Student: The target is a bacterial anti-sigma factor antagonist: MEMTILRRNDRNGVVVAFLKGIVDGESAQMFEKKIIDLIAQEDKFFIINMSETEYITSAGLRSFLVIGKLLRGRRGRIAVSNFNESVGEVFKMMNFDSLFAMYTTEEEALGAICSPGPETTVY

The starting binder is a nanobody, numbered sequentially along its chain: EVQLVESGGGLVQAGGSLRLFCAASGFTVGDYWMAWLRQAPGKRREWVALIDDYDLEVYADSVKDRFTISRDNAKNTVSLQMNSLKPEDTAIYFCARVLDLRYDLWGQGTQVTVSS

Backbone model:
Amino acid sequence: MEMTILRRNDRNGVVVAFLKGIVDGESAQMFEKKIIDLIAQEDKFFIINMSETEYITSAGLRSFLVIGKLLRGRRGRIAVSNFNESVGEVFKMMNFDSLFAMYTTEEEALGAICSPGPETTVY
Amino acid sequence: EVQLVESGGGLVQAGGSLRLFCAASGFTVGDYWMAWLRQAPGKRREWVALIDDYDLEVYADSVKDRFTISRDNAKNTVSLQMNSLKPEDTAIYFCARVLDLRYDLWGQGTQVTVSS
């Protein structure tokens, strides 16, 4: 798995993480550790762009739960964008589409993530 | 043979509390992600709470701060403490085990009815 981090300074410093490949045991830990380090540096709003993510395992899904719970304690948010059918199906089958804001495109996610509207706030 | 059996459902007035129990046999609850889901009449089954194999607890927004999932490994049970109950919480509540990112084992369910 490859991960690229961009900060959208034009959008209140939202962090966009690109995950390429498979999110599994070892790569899920790397993803989780990197995001936690950014949270420790005061980042609060994250979009995970999964346009190049092939699929996700239970370890990957757990990393989303850990990150979401940590961000909730800091009034932050994590959202998912550009997921393929496989990744989308996993989130739907586990009912995680009710926990994590999911958007077809990164631009939709960027438009919503800092909004104070009705909460789909996650852990 | 693996099995889940729910108990503790019943009729309760709005604002009241109820505790559900899920007893597992044939496997150790501590080795799996375990969840509570519910199905109201005419609605699809919805997720309520999940506890993973490291005691990470996750809740649906509709029950957050009112419900608490917990696990007792010595008794091989998962429980759901439900406080500040609302008529909208009326449903059949199911305990489920997660295997391979799917709910692969279900209990028969226990009815919870919250009267206004």

Where do they meet?

Tutor: At a mostly helical site. The target offers hydrophobic L61, L65, V66, V90, M94 and L99, positive R62, K69 and R72, and loop residues Y55, I56, T57 and N95. The binder uses all three CDRs and some framework. The structures are modeled, so every binding effect is a prediction. Each design adds substitutions to the template, the best binder so far.

Student: Does the L101W variant lose affinity for the target?

Tutor: Yes, a large loss is predicted. L101 in CDR3 lies against target T57, S58, L61 and V90. With tryptophan, no reliable complex emerges, perhaps because its rigid rings cannot fit there.

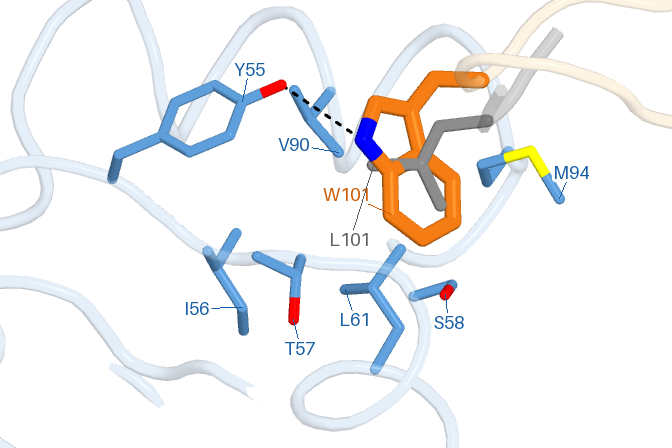
L101W near target T57, S58, L61 and V90, with the old side chain gray, the new one orange and the target's residues blue. In every panel, a dashed line is a polar contact in that particular model; a bond that most other predictions lack is treated as absent in the text.

Student: Would V98L make the binder better?

Tutor: Probably not; it looks far worse. V98 in CDR3 rests on target M94, and leucine leaves the binding arrangement uncertain. Even one extra carbon may crowd this spot.

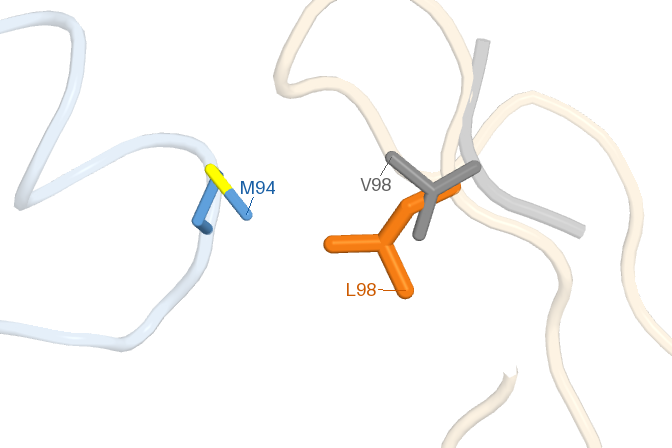
V98L beside target M94.

Student: Estimate whether Y59H+L101K improves, impairs, or maintains binding.

Tutor: It likely improves binding, and becomes the template. In CDR2, the backbone hydrogen bond at position 59 moves from target Y123 to R72. K101 keeps leucine's contacts and adds a hydrogen bond to the target's I56 backbone, although binder L56 loses target L65. Lysine plausibly suits the site by pairing a greasy stem with a polar tip, but neither substitution can be credited separately.

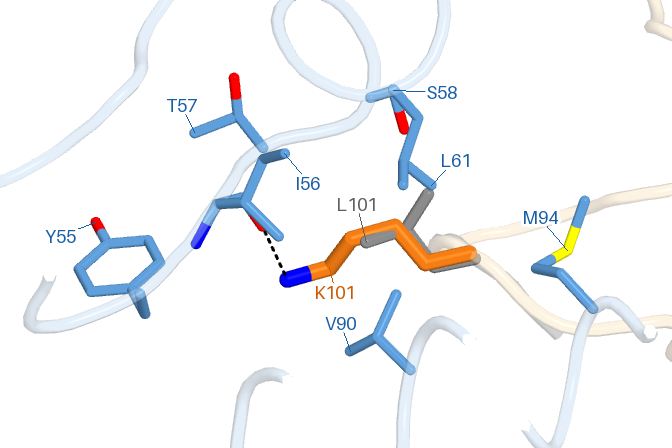
L101K near target I56, T57, L61 and V90.

Student: Is D31N+L99K likely to be harmful to binding?

Tutor: No, likely neutral, so the template stays. Neither position 31 in CDR1 nor 99 in CDR3 steadily touches the target, before or after. Binder L56 regains target L65, without evident benefit.

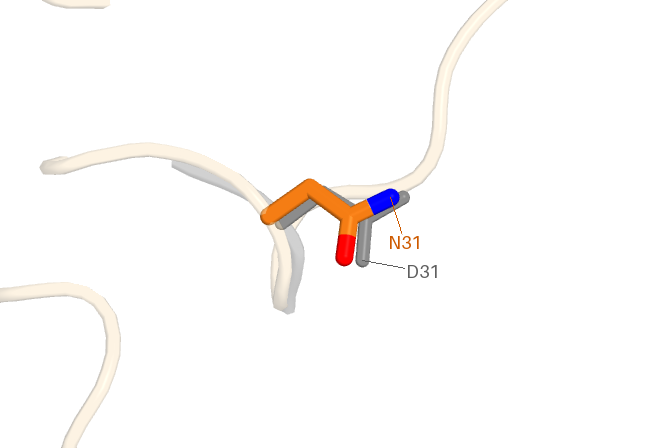
D31N, with no target residue close enough to show.

Student: Does R102Y cost affinity?

Tutor: Yes, the predicted cost is large. R102 in CDR3 leans on target M93, while the tyrosine variant has no dependable placement. Arginine's flexibility or charge may matter, but that contact alone doesn't explain the loss.

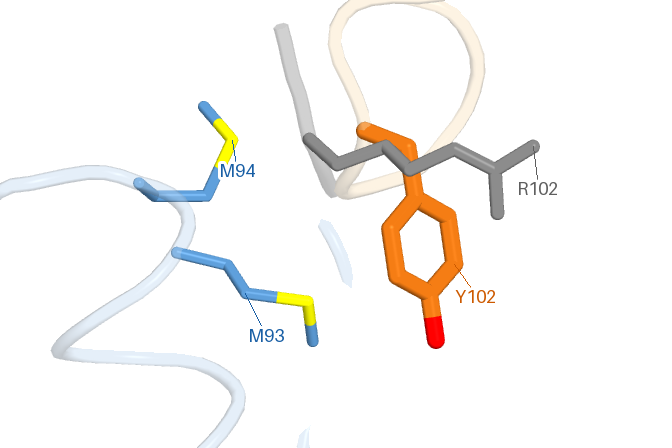
R102Y near target M93 and M94.

Student: Would E57D+L99K make the binder better?

Tutor: Probably not; it looks unchanged, and isn't kept. In CDR2, D57 retains glutamate's backbone hydrogen bond to target K69 and adds a salt bridge to it, while binder K99 stays clear of the target. An exposed salt bridge may barely repay the cost of shedding water.

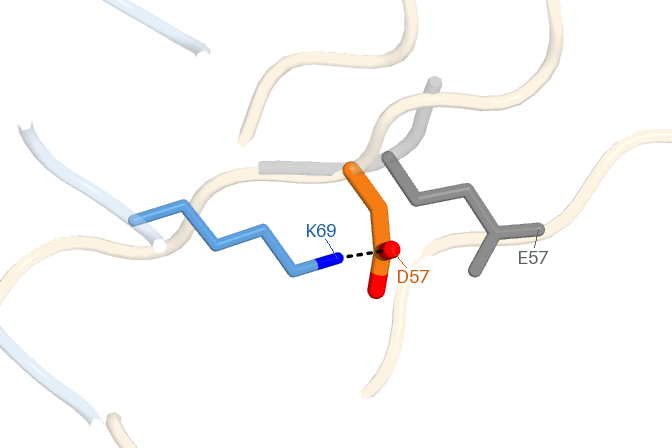
E57D beside target K69.

Student: Estimate how V98L affects binding on the current template.

Tutor: It likely impairs binding. This time leucine sits on target M94 as valine does, but binder K101 loses target T57. The larger side chain may nudge CDR3 out of place, and both backgrounds favor valine.

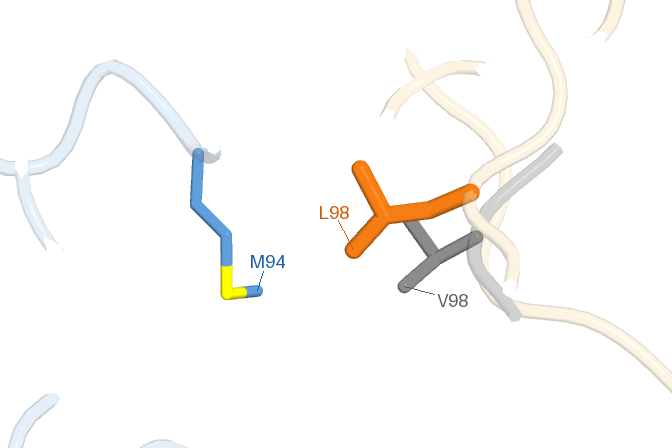
V98L next to target M94.

Student: Is Y54R+E57D+L99K likely to be harmful?

Tutor: No, likely beneficial, and all three enter the template. In CDR2, Y54 only grazes target R62, whereas R54 lies against it. D57 again forms its salt bridge with target K69, and binder K99 makes no steady contact. Since E57D+L99K looks neutral, Y54R appears to make the difference, at least in their company. Arginines can stack despite their like charges, though that explanation is tentative.

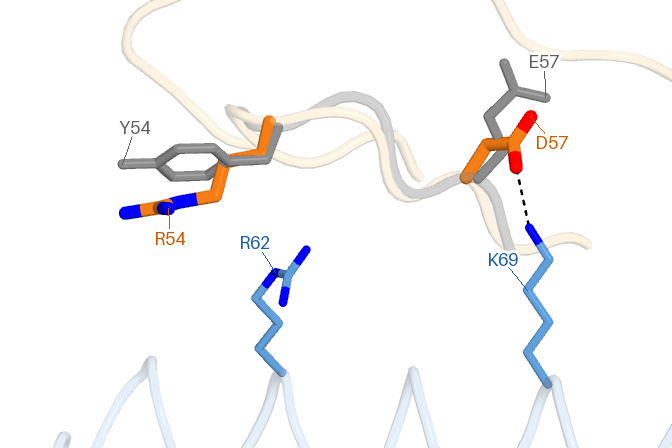
Y54R and E57D with target R62 and K69.

Student: Does D31N alone lose affinity?

Tutor: No, affinity is predicted to hold, and the template stays. Neither side chain steadily reaches the target, so removing this CDR1 charge seems unimportant.

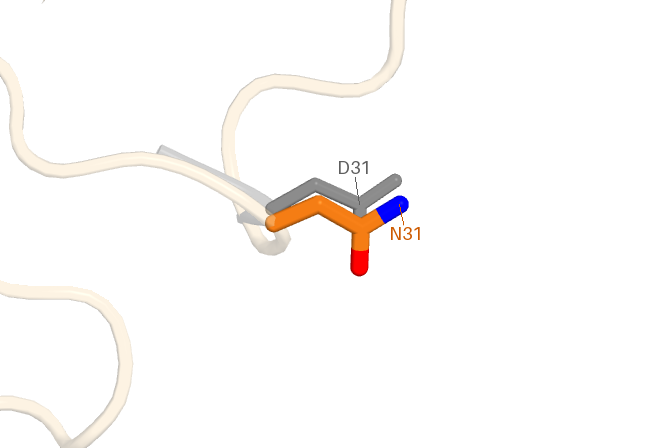
D31N, with no target residue near enough to draw.

Student: Would L50V make the binder better?

Tutor: Probably not; it looks worse. L50 in CDR2 brushes target L65 and M94, and the shorter valine reaches only L65. Even light contact may help fill a hydrophobic interface.

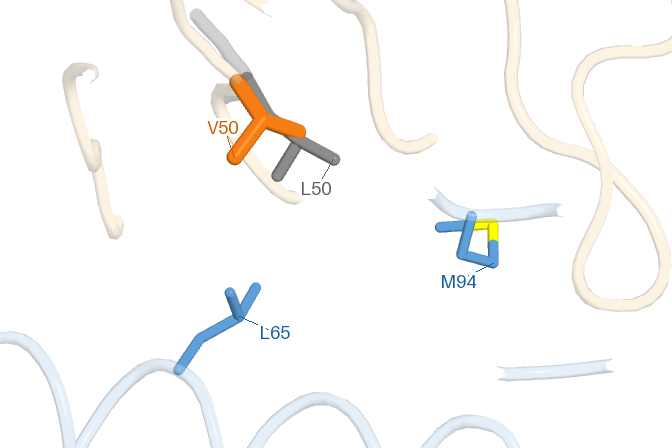
L50V near target L65 and M94.

Student: Estimate whether V58W improves, impairs, or maintains binding.

Tutor: It likely impairs binding severely. V58 in CDR2 touches target L65. Tryptophan keeps that contact, hydrogen-bonds to the L65 backbone and reaches target K69, while binder D53 gains a salt bridge with target R62. However, binder W33 loses target L65, and binder L56 loses target R62 and V66. The bulk seems to pry neighboring contacts apart.

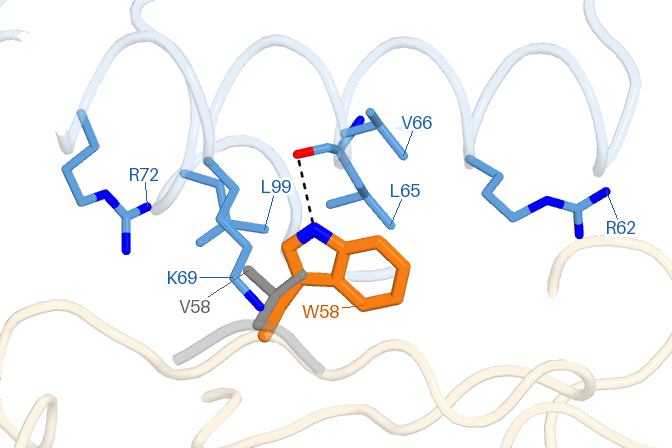
V58W near target R62, L65, V66 and K69.

Student: Is W33L+D52Q+K101H likely to be harmful?

Tutor: Yes, likely very harmful, with no credible complex. In the template, W33 in CDR1 spans target L61, R62, L65 and M94, and D52 in CDR2 forms a salt bridge with target R62. K101 hydrogen-bonds to target Y55 and the I56 backbone. The substitutions shrink a broad ring, remove a charge and shorten a polar reach, so the blame cannot be assigned.

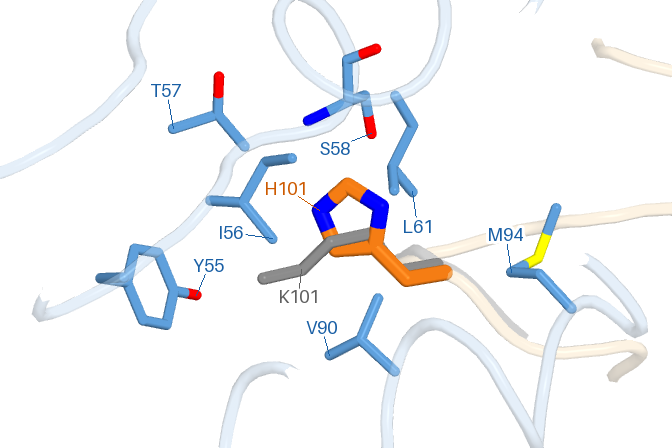
K101H, overlaid on the template's pose, near target Y55, I56, L61 and V90.

Student: Does the Y103H variant lose affinity?

Tutor: Yes, a loss is expected. Y103 in CDR3 rests on target M94 and hydrogen-bonds to its backbone. Histidine bonds to the target's M93 backbone instead and touches M94 and N95, while framework W47 of the binder loses target N95. The smaller, more polar ring may seat this edge less well.

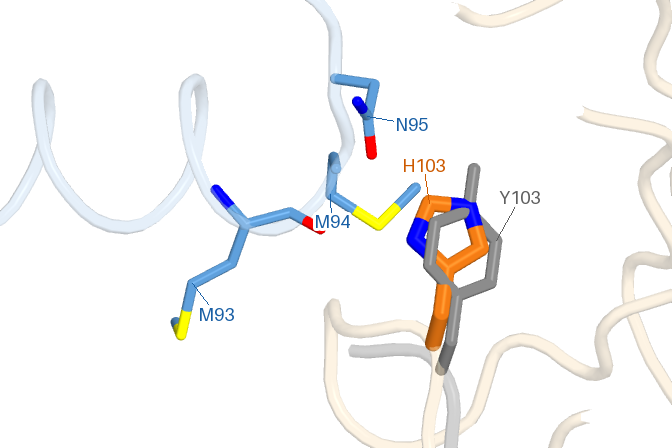
Y103H near target M93, M94 and N95.

Student: Would D52A make the binder better?

Tutor: Probably, yes, and it joins the template. D52 gives up its packing and salt bridge with target R62, and alanine merely skims target L65. But binder D53 takes over, forming a salt bridge and a backbone hydrogen bond with R62. Binder Y103 also leaves target M94 and now hydrogen-bonds to N95. The small side chain may let a better-placed acid engage the arginine.

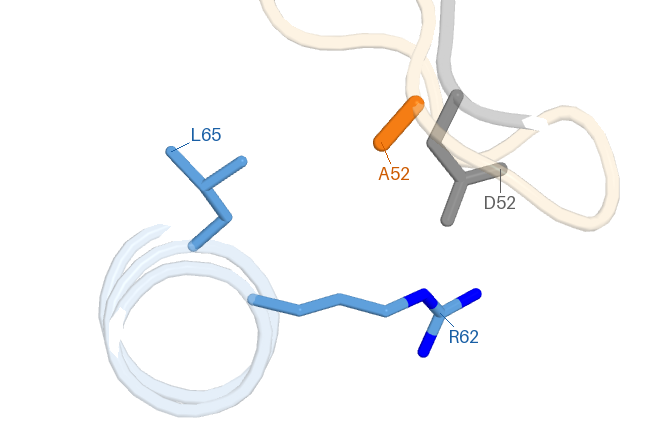
D52A near target R62 and L65.

Student: Estimate the effect of V58R+Y103L on binding.

Tutor: It likely impairs binding greatly, and no trustworthy arrangement appears. Binder V58 lies against target L65 and K69, so arginine would bring bulk and positive charge beside a lysine. Leucine cannot make Y103's side-chain hydrogen bond to target N95. Either could be responsible.

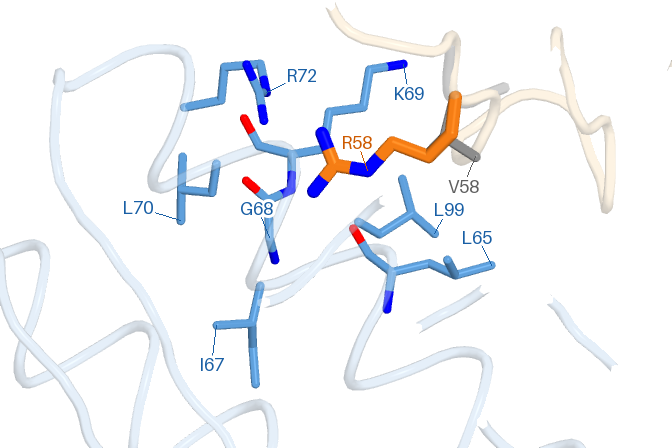
V58R, overlaid on the template's pose, near target L65, K69 and R72.

Student: Is L50V+D53S+L56I likely to be harmful?

Tutor: Yes, likely very harmful; the model cannot place this binder with confidence. L50V already looks unfavorable alone, and serine removes the charge that D53 pairs with target R62. Isoleucine reshapes binder position 56, where leucine covers target R62, L65 and V66. Their separate shares are unknown.

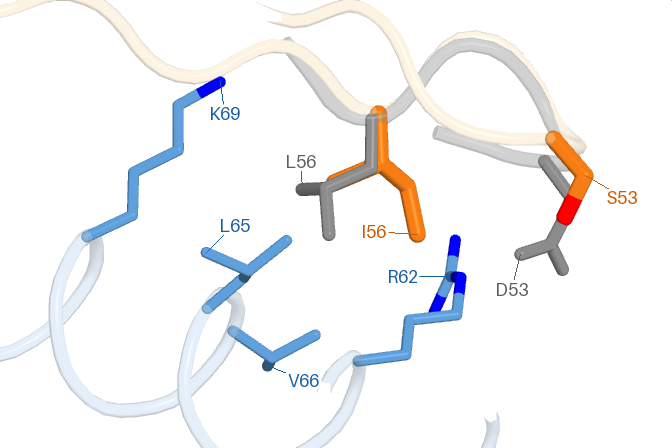
D53S and L56I, overlaid on the template's pose, near target R62, L65 and V66.

Student: Does L50V+L56M+V58L lose affinity?

Tutor: Yes, a large loss is predicted, and the binder docks differently. Its V50 touches target M94. Position 56 moves from target R62, L65 and V66 to S58 and A59, while position 58 trades target L65 and K69 for L61, R62 and M94. All three remain hydrophobic, which suggests that this CDR2 surface needs the matching shapes too.

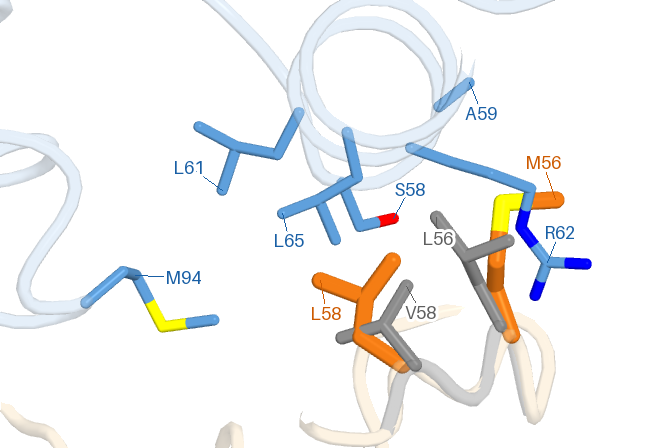
L56M and V58L near target S58, A59, L61, R62 and M94, with the template overlaid on the variant's pose.

Student: Would V58L+Y103L make the binder better?

Tutor: Probably not; it looks far worse. Binder L58 keeps target L65 and K69 and adds R72. L103 exchanges the hydrogen bond to target N95 for contact with M94 and a backbone-to-backbone bond with M93. These contacts don't readily explain the drop, although enlarging 58 and replacing Y103 each look unfavorable in other designs.

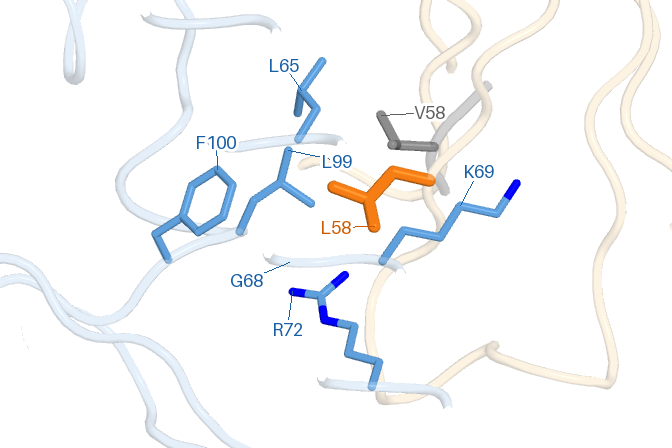
V58L near target L65, K69 and R72.

Student: Which design comes out best?

Tutor: The one carrying D52A+Y54R+E57D+Y59H+L99K+L101K. Its modeled interface is confident, and it is predicted to bind far better than the starting nanobody.

Its sequence is: EVQLVESGGGLVQAGGSLRLFCAASGFTVGDYWMAWLRQAPGKRREWVALIADRDLDVHADSVKDRFTISRDNAKNTVSLQMNSLKPEDTAIYFCARVKDKRYDLWGQGTQVTVSS

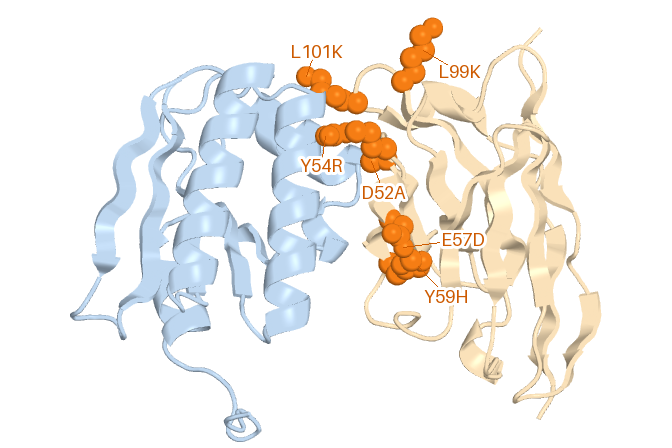
The final complex, with the target pale blue, the binder pale orange and the side chains that differ from the start as orange spheres.

Student: So what does this target want from a binder?

Tutor: The predictions favor a closely fitted hydrophobic center. Binder W33 spreads over target L61, L65 and M94, with W47 on target N95 and L99, and L56 on target L65 and V66, though those three are never changed alone. Leucine is preferred to valine at binder position 50, while compact valines suit 58 and 98.

Around that center, binder acids D53, D57 and D61 meet target R62, K69 and R72, respectively. Placement seems to matter more than simply having a charge, since alanine is favored over aspartate at 52, and arginine at 54 appears helpful even beside target R62. In CDR3, the predictions favor keeping R102 and Y103, with slender K101 lying along target L61 and V90 and hydrogen-bonding to Y55 and I56. Binder positions 31 and 99 seem indifferent to the substitutions tried.

They argue against extra bulk at 58 and 98, tryptophan at 101, tyrosine at 102, histidine at 103, and new contacts that come at the expense of the central packing.